How do you grip a protein surface that mixes charge, polar groups and greasy side chains within a few residues? Our site sets arginines beside glutamates, and runs a methionine and aromatic rings along two strands and the glycine-containing loop between them. A binder has to match all of that with side chains of suitable chemistry and size.

The target is YhcF, a GntR-family DNA-binding transcriptional regulator from Bacillota, or possibly one domain of it: MKIEFDERTPIYIQIMDIIKRDIVTKKLKGGDKLPSVREMAESLKVNPNTVQRAYQELERENVTYTQRGMGTFITENTEKLASLKKEMAKEIIESFVTGMRSLGFNSNEILEIIKEYLKKEVN

We start from an antibody Fv, with a heavy chain, HC, and a light chain, LC: VH: EVQLVQSGAEVKKPGSSVKVSCKASGGTSKNYVISWVRQAPGQGLEWMGGYSSRFRVTNYAQKFQGRVTITADESTSTAYMELSSLRSEDTAVYYCARLIPIPSKRTGRKLDLMVYWGQGTLVTVSS VL: DIQMTQSPSSLSASVGDRVTITCRASQSIDYDLNWYQQKPGKAPKLLIYDADSLQSGVPSRFSGSGSGTDFTLTISSLQPEDFATYYCQQDFNEDFTFGQGTKLEIK

Folding the sequences together gives this model.
Amino acid sequence: MKIEFDERTPIYIQIMDIIKRDIVTKKLKGGDKLPSVREMAESLKVNPNTVQRAYQELERENVTYTQRGMGTFITENTEKLASLKKEMAKEIIESFVTGMRSLGFNSNEILEIIKEYLKKEVN
Amino acid sequence: EVQLVQSGAEVKKPGSSVKVSCKASGGTSKNYVISWVRQAPGQGLEWMGGYSSRFRVTNYAQKFQGRVTITADESTSTAYMELSSLRSEDTAVYYCARLIPIPSKRTGRKLDLMVYWGQGTLVTVSS
Amino acid sequence: DIQMTQSPSSLSASVGDRVTITCRASQSIDYDLNWYQQKPGKAPKLLIYDADSLQSGVPSRFSGSGSGTDFTLTISSLQPEDFATYYCQQDFNEDFTFGQGTKLEIK
Repeated sequence: MKIEFDERTPIYIQIMDIIKRDIVTKKLKGGDKLPSVREMAESLKVNPNTVQRAYQELERENVTYTQRGMGTFITENTEKLASLKKEMAKEIIESFVTGMRSLGFNSNEILEIIKEYLKKEVN
Repeated sequence: EVQLVQSGAEVKKPGSSVKVSCKASGGTSKNYVISWVRQAPGQGLEWMGGYSSRFRVTNYAQKFQGRVTITADESTSTAYMELSSLRSEDTAVYYCARLIPIPSKRTGRKLDLMVYWGQGTLVTVSS
Repeated sequence: DIQMTQSPSSLSASVGDRVTITCRASQSIDYDLNWYQQKPGKAPKLLIYDADSLQSGVPSRFSGSGSGTDFTLTISSLQPEDFATYYCQQDFNEDFTFGQGTKLEIK
């Protein structure tokens, strides 16, 4: 599957986001091994240094753990994994509300729009 | 302190297999990493692969992929390396090494370092 | 694979000499370079890790330096027990690789 990167955000941040979304959606679970830097770079068609920076930042955030000679693994810290989902959801909600307010919607109008949208999706 | 004791020297025929053991005394039986390194006579060191008990995974050097199998028995604190389809160029001393996590003085990041080594096992492959 | 090339392959020196051994990586490995000493019939012994950190119990006459692709092991004043073979080893990625070794002999 082809991944298209947004030009406004550094590519390494977008790589981190891809991995975090896979964690939150349970495509990756605690203890799972990430592809090597080289494998990931080939898959995403990006410079290996960019992938390495993304992996280093994920480890700095304690999302992953590196064991030398073995690879990079998703943390087994369930508290960290749970907080990741909440952090990502908070960012989405804030962006949505900010965008709706910039178009002139008040809180009640936003609630009604969300309610009607969710009805159309059969819940 | 960890001590690693390996099985004794072996003489093998081409085409056969060898299984070298590495028994640990001291240290932890959980969350350890072991590596296997060989050295042909008069030659340098060659990493073959390793095993992580924490993640229950092995990783093999590309050169040995398909011929080497690394296993561990936690109940006896013993790791094993089996090399199949032996050739004369597999004649070497085979070492096990246990990796110890040591924080980098630069970054604080955990480094896994080959600190404790077994005494080596000579495997001779001859017709 | 990341290839590690040591220089020189061998050298002769006298007790009290300052000795420098170099190691070059085929790509940048940041600071992920370790040095080992091996005496005949013995297992290797870790001397330096993370390019320049001295392992516990290793004499201070040993030092390491470098980053990226070029690394150096220095022995400031050779002692009789330092005549051995020295190996660099990268642990940057999933596959460890060693240099071919540098044999340090008595002159």

Numbering is sequential along each chain, and residues without an HC or LC label belong to the target. Nothing here is measured in a lab: every structure and every effect is a computed prediction. Each candidate is built on, and compared with, the best design so far, which we'll call the reference.

## Candidate 1: HC 52 and LC 94

We begin with HC S52→Q/LC E94→H. The model says this pair weakens the interface.

In the reference, HC S52 in CDR-H2 hydrogen-bonds to Q67 and rests against M70. LC E94 in CDR-L3 forms a salt bridge with K33 and lies along S36 and G71. Glutamine needs more room than serine, and histidine gives up the negative charge. Either could hurt, but the mutations come together and the variant has no reliable placement, so we can't divide the blame. We keep the starting design.

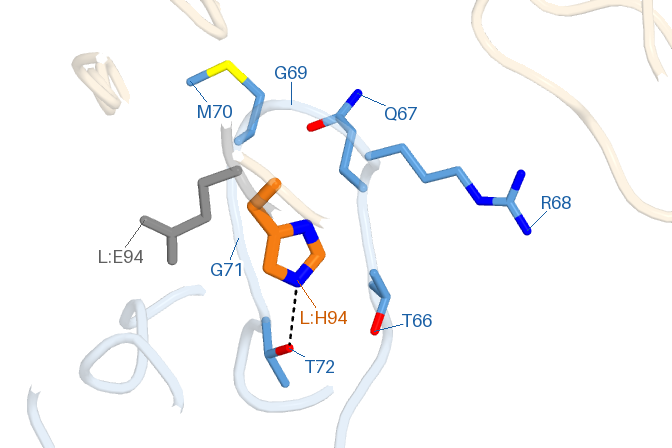
LC E94→H beside target residues T66 through T72, with the old side chain gray, the new one orange and the target's residues blue. Throughout, dashed lines are the polar contacts of just the one model drawn; the description keeps to bonds found in a majority of the models.

## Candidate 2: HC 52

Now take HC S52→N alone. Its predicted affinity is seemingly lower than the reference's.

Asparagine can hydrogen-bond too, yet the model can't settle on a bound arrangement. My inference is that the space by Q67 and M70 suits a small hydroxyl, and an amide is too bulky or points the wrong way. Serine stays.

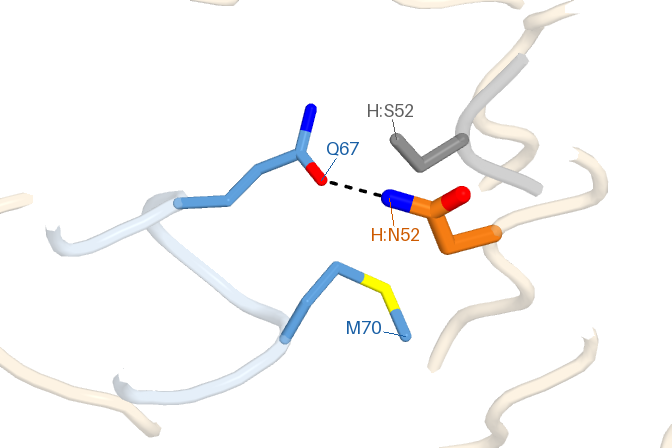
HC S52→N with target residues Q67 and M70.

## Candidate 3: LC 96

Next is LC F96→H. This variant probably binds less strongly, going by the prediction.

LC F96, in CDR-L3, lays its ring against R68 and G69 in the target's loop. Histidine is also flat, but smaller and more polar, and may cover that surface less well. With no trustworthy pose, that remains a guess. We leave the mutation behind.

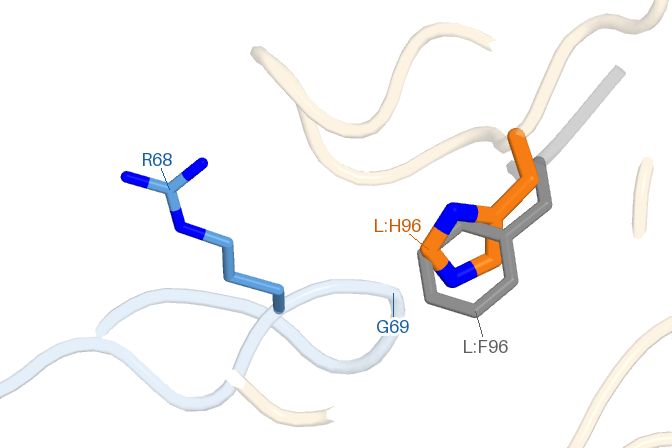
LC F96→H with target residues R68 and G69.

## Candidate 4: HC 33

Over in CDR-H1, we have HC V33→L. The model says it strengthens the interface.

Valine touches Q67; leucine keeps that contact and also reaches M70. A slightly longer hydrocarbon meeting a methionine is a plausible source of the gain. Elsewhere, HC W47 now meets G69, and LC E94 hydrogen-bonds to the backbone of V37. This becomes our reference.

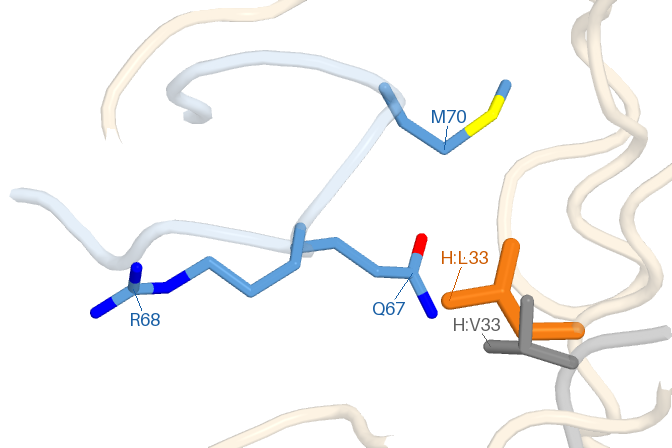
HC V33→L with target residues Q67, R68 and M70.

## Candidate 5: HC 59

Here is another leucine, HC N59→L. Its computed affinity appears far lower than the reference's.

HC N59, in CDR-H2, also touches M70, but in addition it hydrogen-bonds to the backbone of G69. Leucine is similar in size and cannot make that bond. The variant's position on the target becomes uncertain, and a likely cost is a backbone group left covered without a partner. So being near a methionine isn't reason enough for a greasy side chain. We keep asparagine.

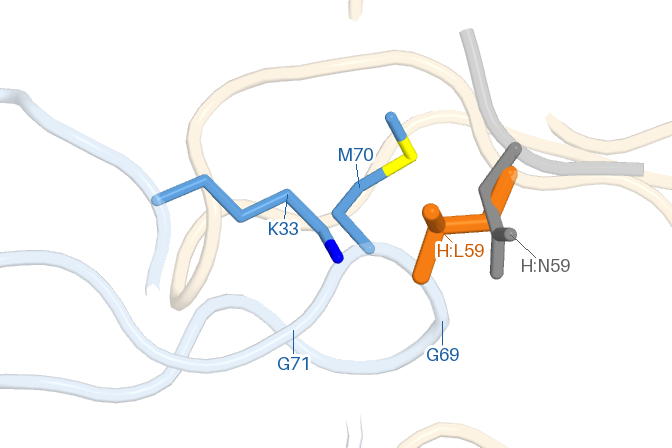
HC N59→L, laid onto the reference's pose, with target residues K33, G69, M70 and G71.

## Candidate 6: HC 101

Moving to CDR-H3, consider HC P101→R. The prediction is that it probably binds more strongly.

The proline has no consistent contact with the target. Arginine forms a salt bridge with E59, lies against Y65 and hydrogen-bonds to it, and also bonds to the backbone of T66. Its length and its charged, hydrogen-donating tip appear well matched to this patch, though removing proline could also affect the loop.

Meanwhile, LC E94 pairs with K33 again and touches M70, while its bond to V37 and the HC W47 contact with G69 disappear. We carry the arginine forward in a new reference.

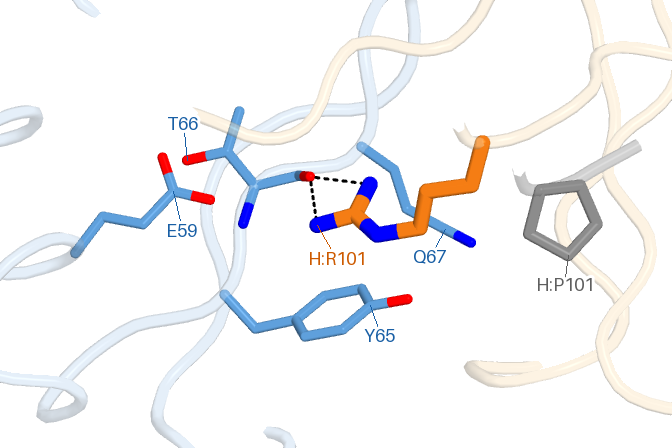
HC P101→R with target residues E59, Y65, T66 and Q67.

## Candidate 7: HC 50 and HC 52

Back in CDR-H2, we have HC G50→D/HC S52→N. The model says the interface is much weaker, and it finds no convincing way to seat the variant.

HC G50 only grazes M70, so aspartate may force bulk and charge into a tight, nonpolar spot. But asparagine again displaces the serine that bonds to Q67, a mutation already unfavorable alone. We can't isolate the aspartate's effect, and we keep neither.

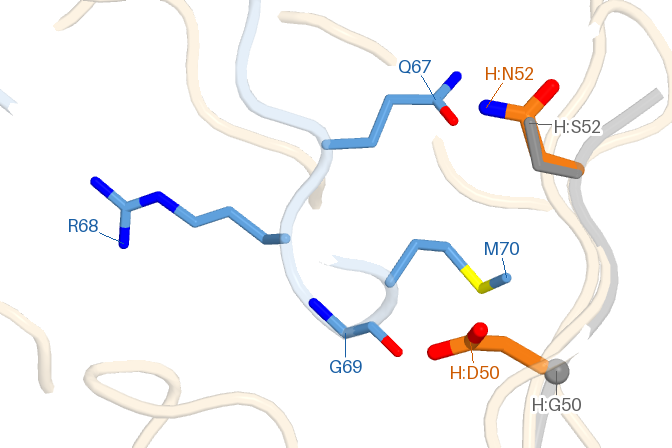
HC G50→D/HC S52→N, laid onto the reference's pose, with target residues Q67, R68, G69 and M70.

## Candidate 8: HC 55

Staying in that loop, take HC F55→R. Its predicted affinity is seemingly far below the reference's.

The phenylalanine sits against Y65, Q67 and F73, and also touches G31 and E76. You might imagine arginine pairing with E76, but no dependable pose emerges. The likely lesson is that a patch lined with aromatic rings prefers a hydrophobic ring to a flexible cation. Phenylalanine stays.

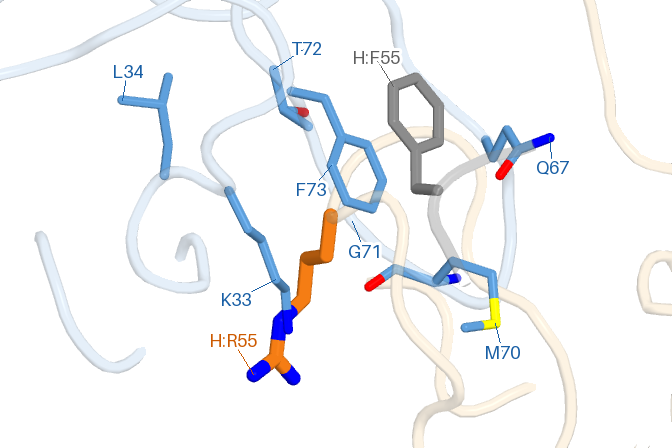
HC F55→R, laid onto the reference's pose, with target residues K33, L34, Q67, M70, G71, T72 and F73.

## Candidate 9: LC 92

Now LC F92→Y, in CDR-L3. As modelled, it probably binds about as strongly as the reference.

Both rings lie against Q52. The added hydroxyl seems to have room, but finds no new partner here. The reference is unchanged.

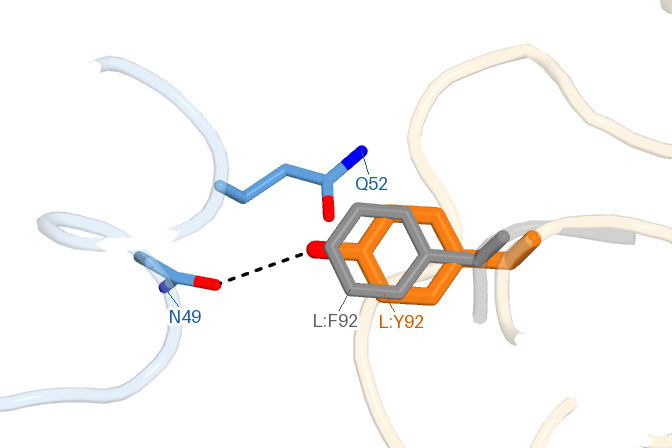
LC F92→Y with target residues N49 and Q52.

## Candidate 10: HC 109 and HC 110

Returning to CDR-H3, we have HC R109→L/HC K110→Y. The model says the pair strengthens the interface.

HC R109 formed a salt bridge with E59 in the starting design. In the current reference, where HC R101 pairs with E59, it just touches Q56 and puts positive charge near R68. Leucine removes that charge and lies along the helix at Q56, E59 and R60. Next door, HC K110 only brushes R68, and the tyrosine makes no lasting contact.

Elsewhere, HC T107 gains a backbone hydrogen bond to R60, LC D32 bonds to Q52, and LC F92 reaches V37, while HC R54 loses a salt bridge with E76. Less repulsion and better helix packing could explain the gain, but neither mutation is tested alone. Both enter the new reference.

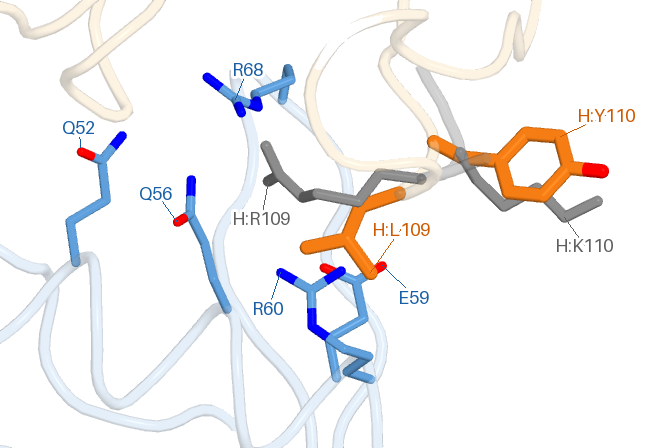
HC R109→L/HC K110→Y with target residues Q52, Q56, E59, R60 and R68.

## Candidate 11: HC 111 and LC 92

Next comes HC L111→T/LC F92→Y. Its computed affinity looks about the same as the reference's.

HC L111, in CDR-H3, hardly meets R68, whereas threonine hydrogen-bonds to it. At LC 92, the tyrosine trades phenylalanine's packing on V37, P48 and Q52 for a hydrogen bond to Q52. HC F55 adds contact with G31 and E76, and LC D91 with R68, but the bonds from LC S28 to N49 and LC D32 to Q52 are lost. Gains and losses may simply cancel. We keep the reference.

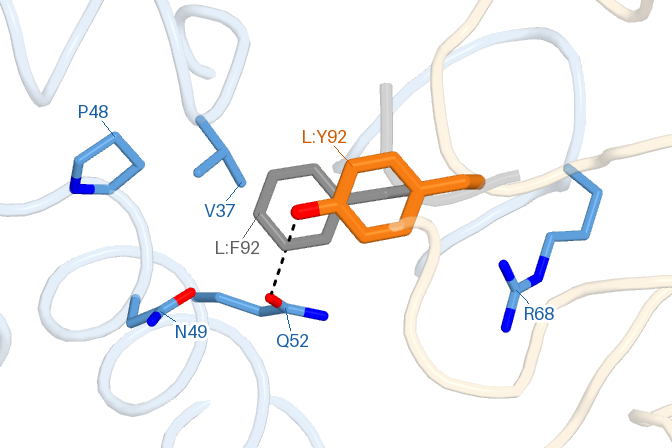
LC F92→Y with target residues V37, P48, N49, Q52 and R68.

## Candidate 12: HC 111

What about HC L111→T by itself? It is predicted to bind about as strongly as the reference.

This time threonine only skims R68, as leucine does, although LC D91 again gains packing there. The threonine's hydrogen bond is therefore not a consistent feature, and this position looks peripheral. Leucine stays.

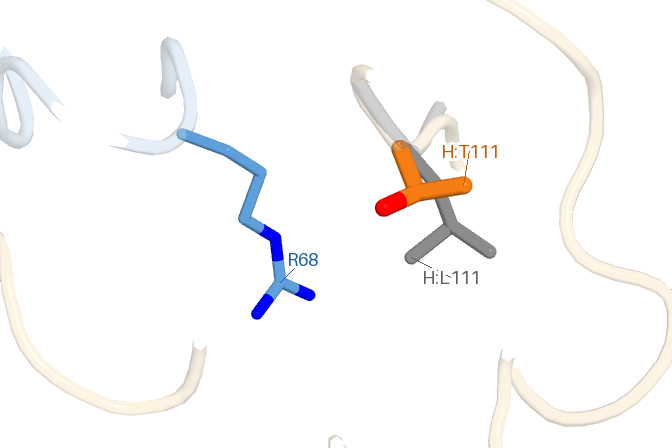
HC L111→T with target residue R68.

## Candidate 13: LC 95

In CDR-L3, we have LC D95→E. The model says it leaves the interface essentially intact.

Aspartate makes marginal contact with R38. A longer acid might be expected to reach that arginine, but glutamate holds no contact with the target. An opposite charge nearby doesn't guarantee a salt bridge. The reference stands.

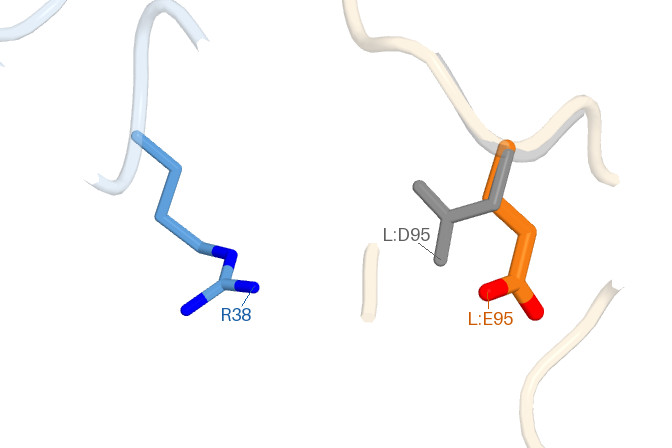
LC D95→E with target residue R38.

## Candidate 14: HC 112

Now consider HC D112→Q, in CDR-H3. Its predicted affinity is seemingly far lower than the reference's.

The aspartate nestles against Q67 and R68 and hydrogen-bonds to the R68 backbone. Glutamine is longer and neutral, so it may spoil that geometry and lose favorable charge near the arginine. Without a credible pose, we can't separate those explanations. We keep aspartate.

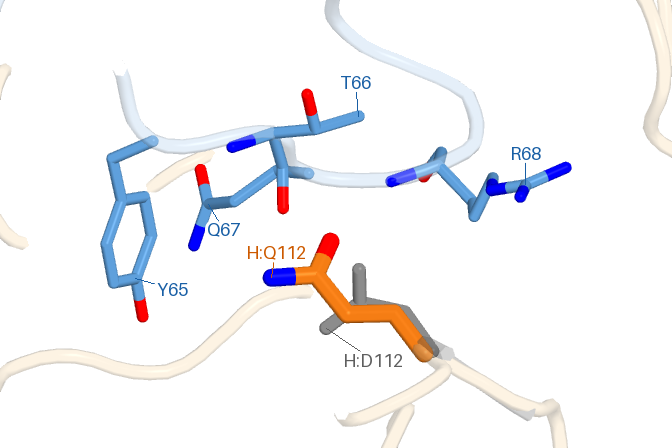
HC D112→Q, laid onto the reference's pose, with target residues Y65, T66, Q67 and R68.

## What this target wants

The best design is candidate 10, carrying HC V33→L/HC P101→R/HC R109→L/HC K110→Y. It is predicted to bind far better than the start, though confidence in its modelled interface is only moderate.

Here is its sequence: VH: EVQLVQSGAEVKKPGSSVKVSCKASGGTSKNYLISWVRQAPGQGLEWMGGYSSRFRVTNYAQKFQGRVTITADESTSTAYMELSSLRSEDTAVYYCARLIRIPSKRTGLYLDLMVYWGQGTLVTVSS VL: DIQMTQSPSSLSASVGDRVTITCRASQSIDYDLNWYQQKPGKAPKLLIYDADSLQSGVPSRFSGSGSGTDFTLTISSLQPEDFATYYCQQDFNEDFTFGQGTKLEIK

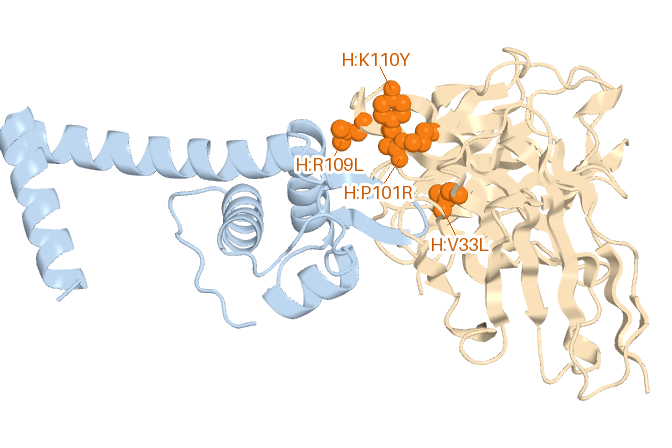
The whole final complex, with the target pale blue, the binder pale orange and side chains that differ from the start as orange spheres.

The predictions favor a close fit around Q67 through M70. That means a small hydroxyl at HC 52, an amide at HC 59 and a short acid at HC 112, with leucine at HC 33 and phenylalanine at LC 96 providing packing. Acids at LC 32 and LC 91 pair with R68, and LC E94 with K33, though none is tested alone.

Further out, they favor a hydrophobic ring at HC 55 against Y65 and F73, and arginine at HC 101 to engage E59, Y65 and T66. Leucine at HC 109 suits the helix, with the caveat that it arrives together with HC Y110. LC 92, LC 95 and HC 111 tolerate the mutations we've seen without benefiting.

What the predictions argue against is enlarging HC 52, swapping the HC 55 or LC 96 rings for polar or charged groups, disturbing the side chains that bond to the loop's backbone, and probably crowding R68 with positive charge.